The target is a BrnT family toxin from Pseudomonadota, possibly a single domain of the protein. The site is a face formed mainly by strands, with neighbouring loops and parts of helices, and the binder is a 119-residue nanobody. Every structure and every verdict on binding here comes from computation, not experiment.

Target sequence: MDIEYDPAKDLANLAKHGLSLARAAELDVRAYIADDRFSEPRFRLYGYIDGEACCVAGTMRGETIRVISLRRAHAKEMRRYV

Starting nanobody: EVQLLESGGGLVQPGGSLRLSCAASGRISNALALAWFRQAPGKERELVSEIVMNGNIRYADSVKGRFTISRDNSKNTLYLQMNSLKPEDTAVYYCNALYLENFRFLNYWGQGTLVTVSS

The two are predicted to dock like this:
Amino acid sequence: MDIEYDPAKDLANLAKHGLSLARAAELDVRAYIADDRFSEPRFRLYGYIDGEACCVAGTMRGETIRVISLRRAHAKEMRRYV
Amino acid sequence: EVQLLESGGGLVQPGGSLRLSCAASGRISNALALAWFRQAPGKERELVSEIVMNGNIRYADSVKGRFTISRDNSKNTLYLQMNSLKPEDTAVYYCNALYLENFRFLNYWGQGTLVTVSS
Repeated sequence: MDIEYDPAKDLANLAKHGLSLARAAELDVRAYIADDRFSEPRFRLYGYIDGEACCVAGTMRGETIRVISLRRAHAKEMRRYV
Repeated sequence: EVQLLESGGGLVQPGGSLRLSCAASGRISNALALAWFRQAPGKERELVSEIVMNGNIRYADSVKGRFTISRDNSKNTLYLQMNSLKPEDTAVYYCNALYLENFRFLNYWGQGTLVTVSS
């Protein structure tokens, strides 16, 4: 597996959003959003999982992505960023 | 893997212009982000400009209105048009490309091209 996540955050994400963080690896990425101030290596990826608009939030540890959250994306977000 | 090669740097007087080019060995249309960074002597590398996969562009405040980033996907080349150059723009300029493969970031850097702005 090429992704990392905290098991406790995975359980919370599943309870809150109905999605396991492990499914982040299924995202067909269409947009990448990051802070250009170099304060933290945090990012969001927007795209589709099984045709549904989703947003992955994470941090980079070297080349590895550590997933923080995975949720369905609102239509206005997709219009703005994708 | 992608190789990036910068060109177009040189010595120019204040108020002058330069156009930097970055030739890529791979498709830049697949990149999450394409960027120019610079590093002046004794300073940290800083973002100059970035174009992300949806086409949105950002500029550092210090270069807004003077520099223009662009790309030509058919030539796999990223450009930086630099106008109204100031001595403070003196730095090594680096091309950067960020990709996502197998849910890992692949971050490629060129070797840099020197821009010197001096009277």

Residues are numbered sequentially along each chain, not by an antibody scheme. Mutations are always in the nanobody. Each trial modifies and is compared with the baseline, the best design so far.

Trial 1. What does p.Phe105Tyr do? In the nanobody's CDR3, Phe105 nestles among the toxin's Tyr32, Phe43, Met60 and Ile65, and shares a backbone hydrogen bond with its Glu63.

Result: The variant ranks far lower and has no reliable pose. This hydrophobic pocket probably lacks room, or a polar partner, for the added hydroxyl.

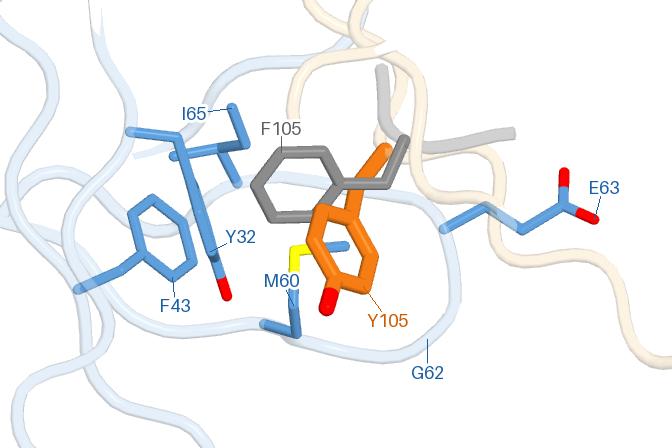
Close-up of p.Phe105Tyr, with the old side chain gray, the new one orange, and target residues including Tyr32, Phe43, Met60 and Ile65 blue. Dashes in these pictures mark polar contacts in a single prediction; only those that persist from model to model count as bonds in the text.

Trial 2. How do p.Leu98Tyr and p.Arg104Glu fare together? Both are in CDR3: Leu98 touches the toxin's Tyr32, while Arg104 forms a salt bridge with its Glu63 and a hydrogen bond with its Thr64.

Result: Binding is much less likely, by the model, and no dependable complex emerges. Placing glutamate beside glutamate could cause repulsion, but the two mutations cannot be separated here.

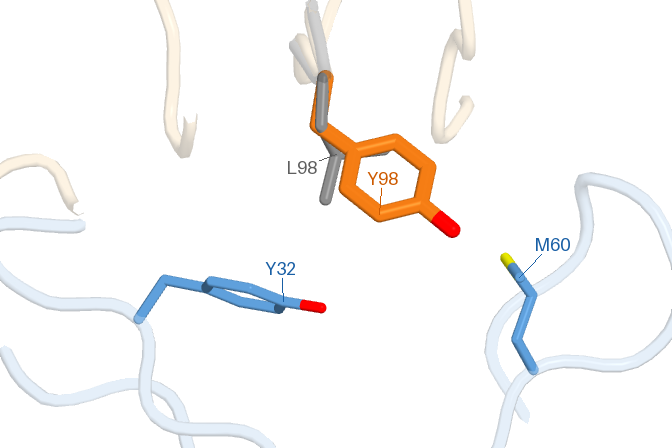
p.Leu98Tyr overlaid on the baseline pose, by target Tyr32 and Met60.

Trial 3. What about p.Leu98Tyr alone, replacing the leucine that meets the toxin's Tyr32?

Result: It ranks far lower, with an uncertain pose. The larger ring may not fit these surroundings. Since tyrosine alone causes such a drop, trial 2 says little about the charge reversal.

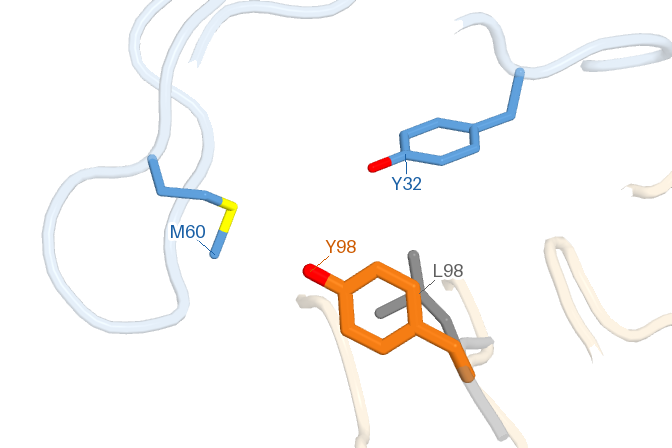
p.Leu98Tyr beside target Tyr32 and Met60.

Trial 4. Can p.Phe103Ile and p.Phe105Ile stand in for two CDR3 rings? Phe103 lies against the toxin's Ile3, Ala24, Ala25 and Ile65, and Phe105 occupies the pocket by its Phe43.

Result: By the model, this variant is far less likely to bind, and its placement is unresolved. Isoleucine is hydrophobic but shorter and branched near the backbone, so it may fill either site poorly.

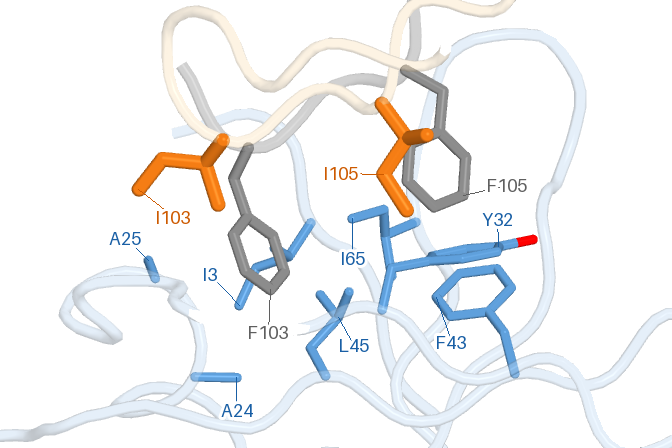
p.Phe103Ile and p.Phe105Ile among target Ile3, Ala25, Tyr32, Phe43 and Ile65.

Trial 5. What follows from p.Arg58Asn, p.Leu98Asn, p.Asn102Ser and p.Phe105Tyr? Arg58 in CDR2 grazes the toxin's Ala34 to Asp36, and Asn102 in CDR3 brushes its Asp2. Leu98 and Phe105 both touch its Tyr32.

Result: The design ranks much lower, without a trustworthy pose. Tyr105 could account for that, as in trial 1, leaving the other mutations unjudged.

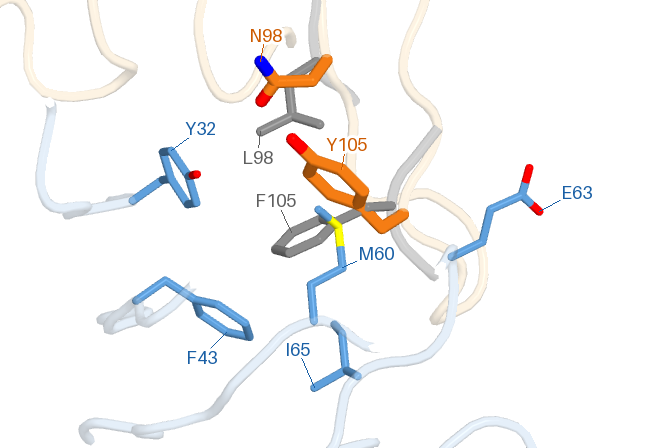
p.Phe105Tyr and p.Leu98Asn overlaid on the baseline pose, near target Tyr32, Phe43 and Met60.

Trial 6. How does the set p.Arg58Ile, p.Leu100Glu, p.Phe103Ser and p.Phe105Leu perform? Arg58 makes only glancing contact, Leu100 in CDR3 rests on the toxin's Val29, and the two phenylalanines flank its Ile65.

Result: Binding becomes far less likely, by the model, with no settled pose. Two hydrophobic contact residues turn polar and a third shrinks, which plausibly weakens the loop's hold.

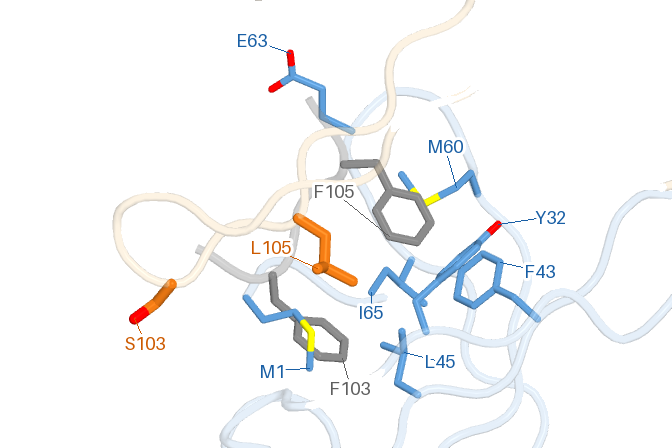
p.Phe105Leu and p.Phe103Ser near target Met1, Phe43, Met60 and Ile65.

Trial 7. What happens with p.Met53Tyr, p.Asn102Tyr, p.Arg104His and p.Phe105Tyr? Met53 in CDR2 covers the toxin's Arg30 and Ala31. Asn102 skims its Asp2, Arg104 pairs with its Glu63, and Phe105 fills the pocket.

Result: This combination ranks far lower and cannot be placed reliably. Tyr105 is again a sufficient explanation, though the others may contribute.

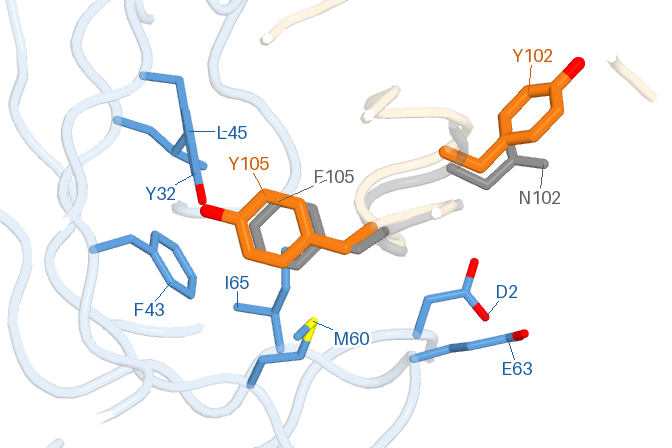
p.Phe105Tyr and p.Asn102Tyr overlaid on the baseline pose, with target Asp2, Tyr32, Phe43 and Met60.

Trial 8. Does p.Asn54Gln matter? In CDR2, Asn54 hydrogen-bonds to the backbone of the toxin's Tyr81.

Result: The variant ranks higher and becomes the baseline. Gln54 lies against the toxin's Ala31 and bonds to the backbone of its Tyr32, while Phe103 gains contact with its Met1. One extra methylene apparently lets the amide reach this strand.

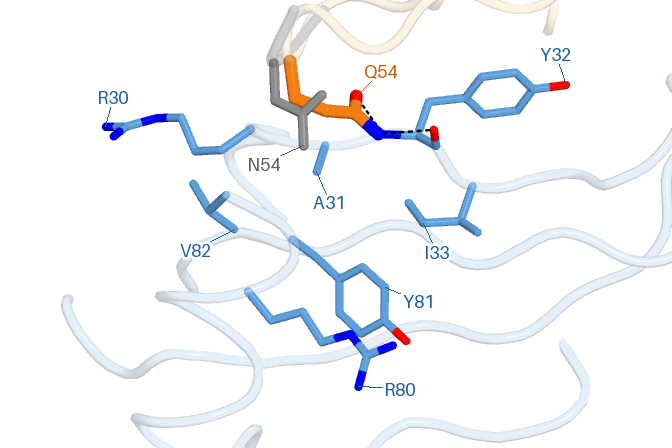
p.Asn54Gln with target Ala31, Tyr32 and Tyr81.

Trial 9. What comes of p.Leu32Trp, p.Arg58Lys, p.Asn96Asp and p.Phe105Asn? Leu32 in CDR1 touches the toxin's Tyr32, and Phe105 sits in the pocket. In this baseline, Arg58 hydrogen-bonds to the toxin's Asp35 backbone, and Asn96 in CDR3 to its Arg37.

Result: The design is much less likely to bind, by the model, and lacks a credible pose. Burying a polar amide at 105 is a likely cost, though it is not isolated.

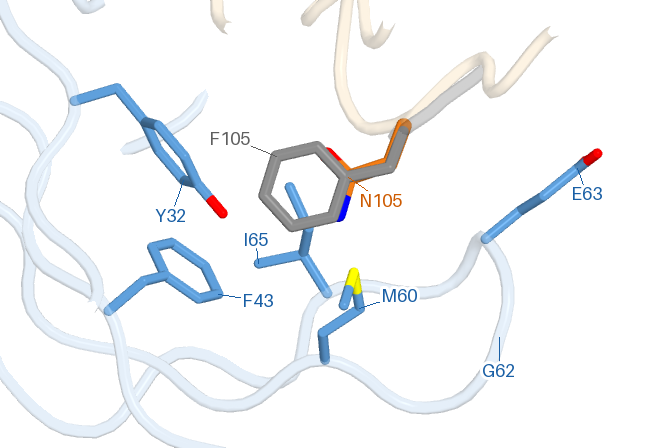
p.Phe105Asn overlaid on the baseline pose, amid target Tyr32, Phe43, Met60 and Ile65.

Trial 10. How does p.Phe105Met compare with the ring held among the toxin's Tyr32, Phe43, Met60 and Ile65?

Result: Binding is more likely, by the model, and Met105 is carried forward. It keeps those partners and the backbone bond to the toxin's Glu63, which Leu106 now touches too. Leu98 loses the toxin's Arg37, and Phe103 loses its Met1 and Leu45. The contacts do not explain the gain, but a flexible, nonpolar chain may fit the pocket more easily.

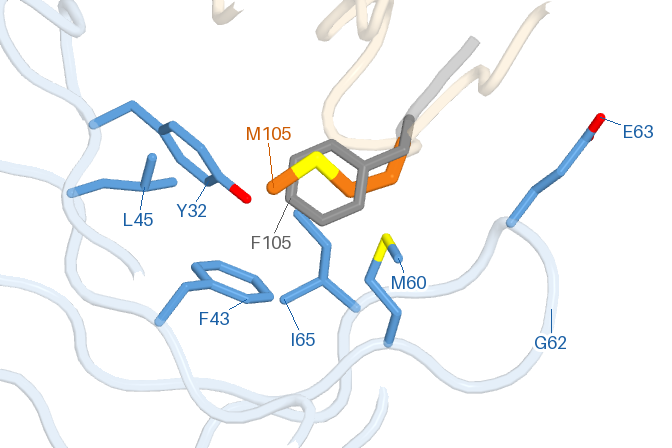
p.Phe105Met among target Tyr32, Phe43, Met60, Glu63 and Ile65.

Trial 11. What do p.Asn30Arg, p.Val52Thr, p.Leu98Tyr and p.Phe103Trp do together? Asn30 in CDR1 has no consistent partner. Val52 in CDR2 and Leu98 touch the toxin's Tyr32, and Phe103 meets its Ile3, Ala24, Ala25, Ile65 and Val67.

Result: The set ranks higher, and all four enter the baseline. Arg30 forms a salt bridge with the toxin's Asp28, Thr52 only grazes its Tyr32, and Trp103 exchanges its Val67 for Leu45. Tyr98 contacts the toxin's Tyr32 and Arg37, and Asn107 bonds to that arginine. Ala33 and Met105 lose the toxin's Tyr32, and Leu100 loses its Val29.

No single mutation can claim the gain. Tyr98 was costly in trial 3, so its effect seems to depend on its neighbours, perhaps on the slimmer Met105.

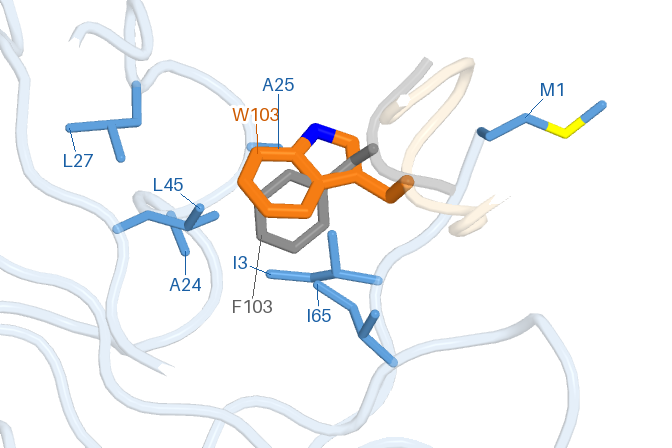
p.Phe103Trp against target Ile3, Ala24, Ala25, Leu45 and Ile65.

Trial 12. What is the effect of p.Met105Ile? Met105 contacts the toxin's Phe43, Met60 and Ile65, with a backbone bond to its Glu63.

Result: It ranks lower. Ile105 keeps all but the Phe43 contact, suggesting that it is too short to fill the pocket. Leu100 and Trp103 gain hydrophobic contacts, but Arg30's salt bridge and Asn107's hydrogen bond disappear.

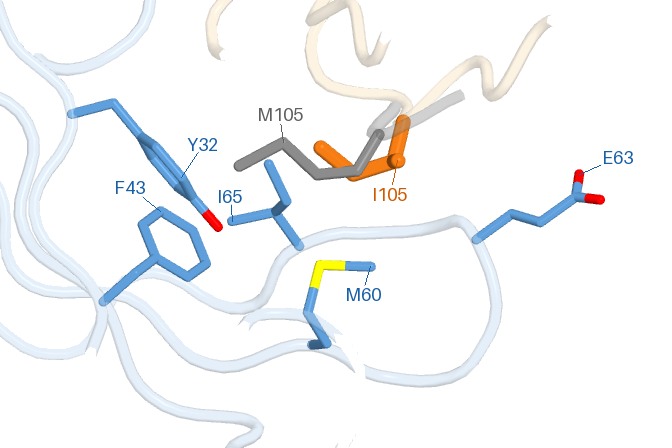
p.Met105Ile near target Phe43, Met60 and Ile65.

Trial 13. What does p.Tyr98Phe change, where Tyr98 lies against the toxin's Tyr32 and Arg37?

Result: The two rank about equally, so Tyr98 stays. Phenylalanine keeps both contacts, implying that the hydroxyl adds little.

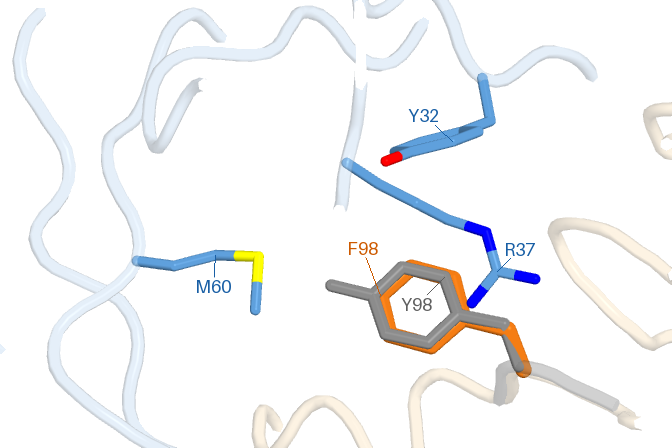
p.Tyr98Phe with target Tyr32, Arg37 and Met60.

Trial 14. How do p.Glu50Tyr and p.Arg58Tyr fare in CDR2? Glu50 forms a salt bridge with the toxin's Arg37, and Arg58 bonds to its Asp35 backbone.

Result: By the model, the pair is far less likely to bind. Tyr50 meets the toxin's Phe38 and Leu100 gains its Ile65, but Tyr58 finds no lasting partner. Asn96 and Asn107 also lose their bonds to the toxin's Arg37. The rings probably cannot replace this polar network.

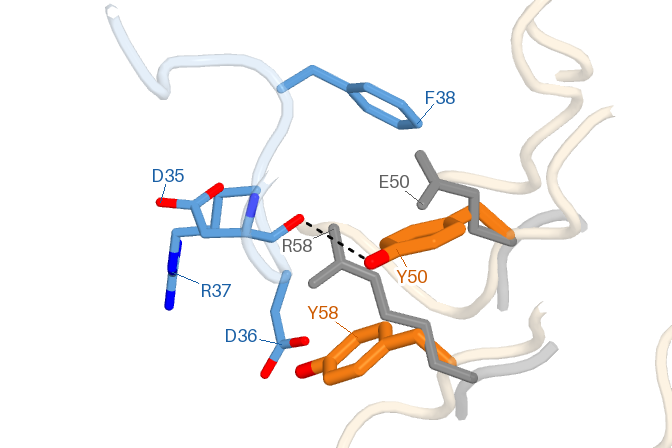
p.Glu50Tyr and p.Arg58Tyr beside target Asp35, Asp36, Arg37 and Phe38.

Trial 15. What does p.Trp103Gly do? Trp103 covers the toxin's Ile3, Ala24, Ala25, Leu45 and Ile65.

Result: The variant ranks far lower. Gly103 makes only a backbone bond to the toxin's Asp2, and the pose shifts. New contacts form with the toxin's Tyr32 and Asp36, but the salt bridges of Arg30 and Glu50 break, and framework Phe37 leaves the toxin's Phe38. A large side chain here appears to anchor the whole nanobody.

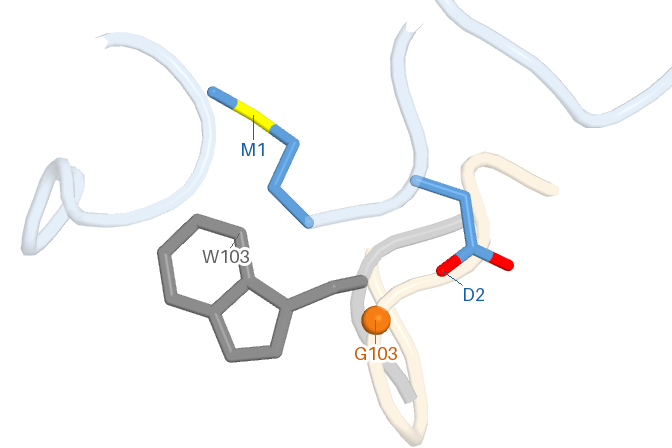
p.Trp103Gly with target Met1 and Asp2, the old binder laid onto the new pose.

Trial 16. What about p.Glu101Ile with p.Trp103Phe? Glu101 in CDR3 has no regular target contact, and Trp103 occupies the patch around the toxin's Ile3 and Ala25.

Result: This design is more likely to bind, by the model, and both mutations are kept. Phe103 contacts the toxin's Met1, Asp2, Ile3 and Ala25 and forms a backbone bond with its Ile65, which Leu100 now touches. Ile101 has no lasting partner either. The smaller ring may let the loop sit closer, though removing the charge at 101 could also help.

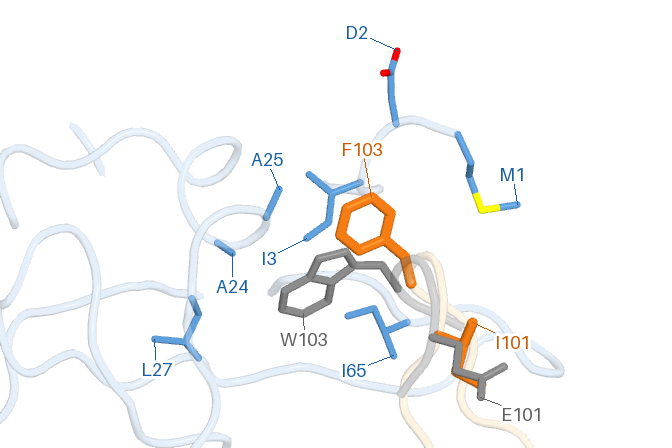
p.Trp103Phe and p.Glu101Ile with target Met1, Asp2, Ile3, Ala25 and Ile65.

Trial 17. How do p.Tyr98Phe and p.Phe103Ala perform? Tyr98 touches the toxin's Tyr32 and Arg37, and Phe103 spans its first three residues and Ala25.

Result: The pair ranks lower and is not kept. Phe98 adds the toxin's Met60, while Ala103 retains only its Ile3 and the backbone bond to its Ile65. As p.Tyr98Phe was neutral earlier, the missing ring at 103 is the likelier cause.

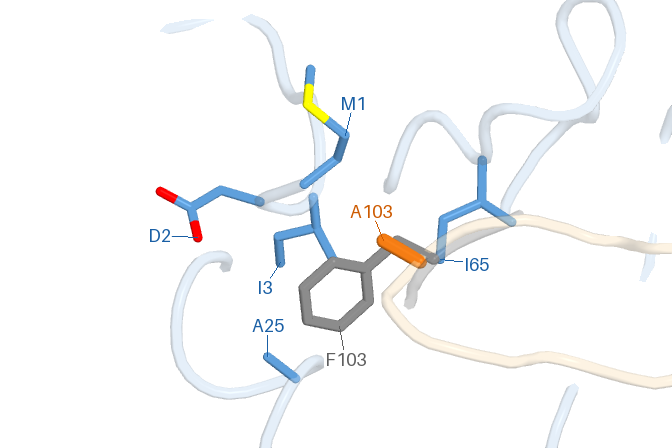
p.Phe103Ala near target Met1, Asp2, Ile3, Ala25 and Ile65.

The best design is that of trial 16, which ranks far higher than the start and has a confidently predicted interface. It carries p.Asn30Arg, p.Val52Thr, p.Asn54Gln, p.Leu98Tyr, p.Glu101Ile and p.Phe105Met.

Final nanobody: EVQLLESGGGLVQPGGSLRLSCAASGRISRALALAWFRQAPGKERELVSEITMQGNIRYADSVKGRFTISRDNSKNTLYLQMNSLKPEDTAVYYCNAYYLINFRMLNYWGQGTLVTVSS

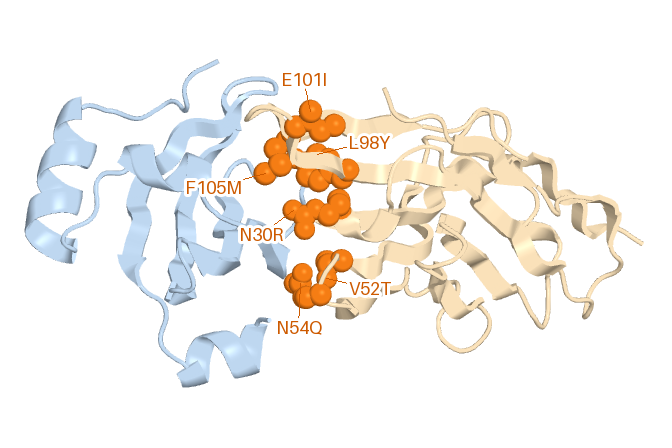
The final complex, with the target pale blue, the nanobody pale orange, and side chains that differ from the start as orange spheres.

For this target, the predictions favor two hydrophobic anchors in CDR3, each with a backbone hydrogen bond to the toxin. Position 105 suits a long, flexible, nonpolar side chain, methionine being the best tried, against the toxin's Phe43, Met60 and Ile65. Position 103 suits an aromatic ring by the toxin's Ile3 and Ala25. At 98, tyrosine or phenylalanine serves in the later background.

Around these anchors, the predictions favor Gln54 reaching the toxin's Tyr32 backbone, and a polar network in which Glu50, Asn96 and Asn107 hold its Arg37 while Arg58 bonds to its Asp35 backbone. The nanobody's Arg30 and Arg104 pair with the toxin's Asp28 and Glu63, though neither was tested alone. The modelled outcomes argue against tyrosine or isoleucine at 105, tiny residues at 103, and replacing both Glu50 and Arg58 with rings.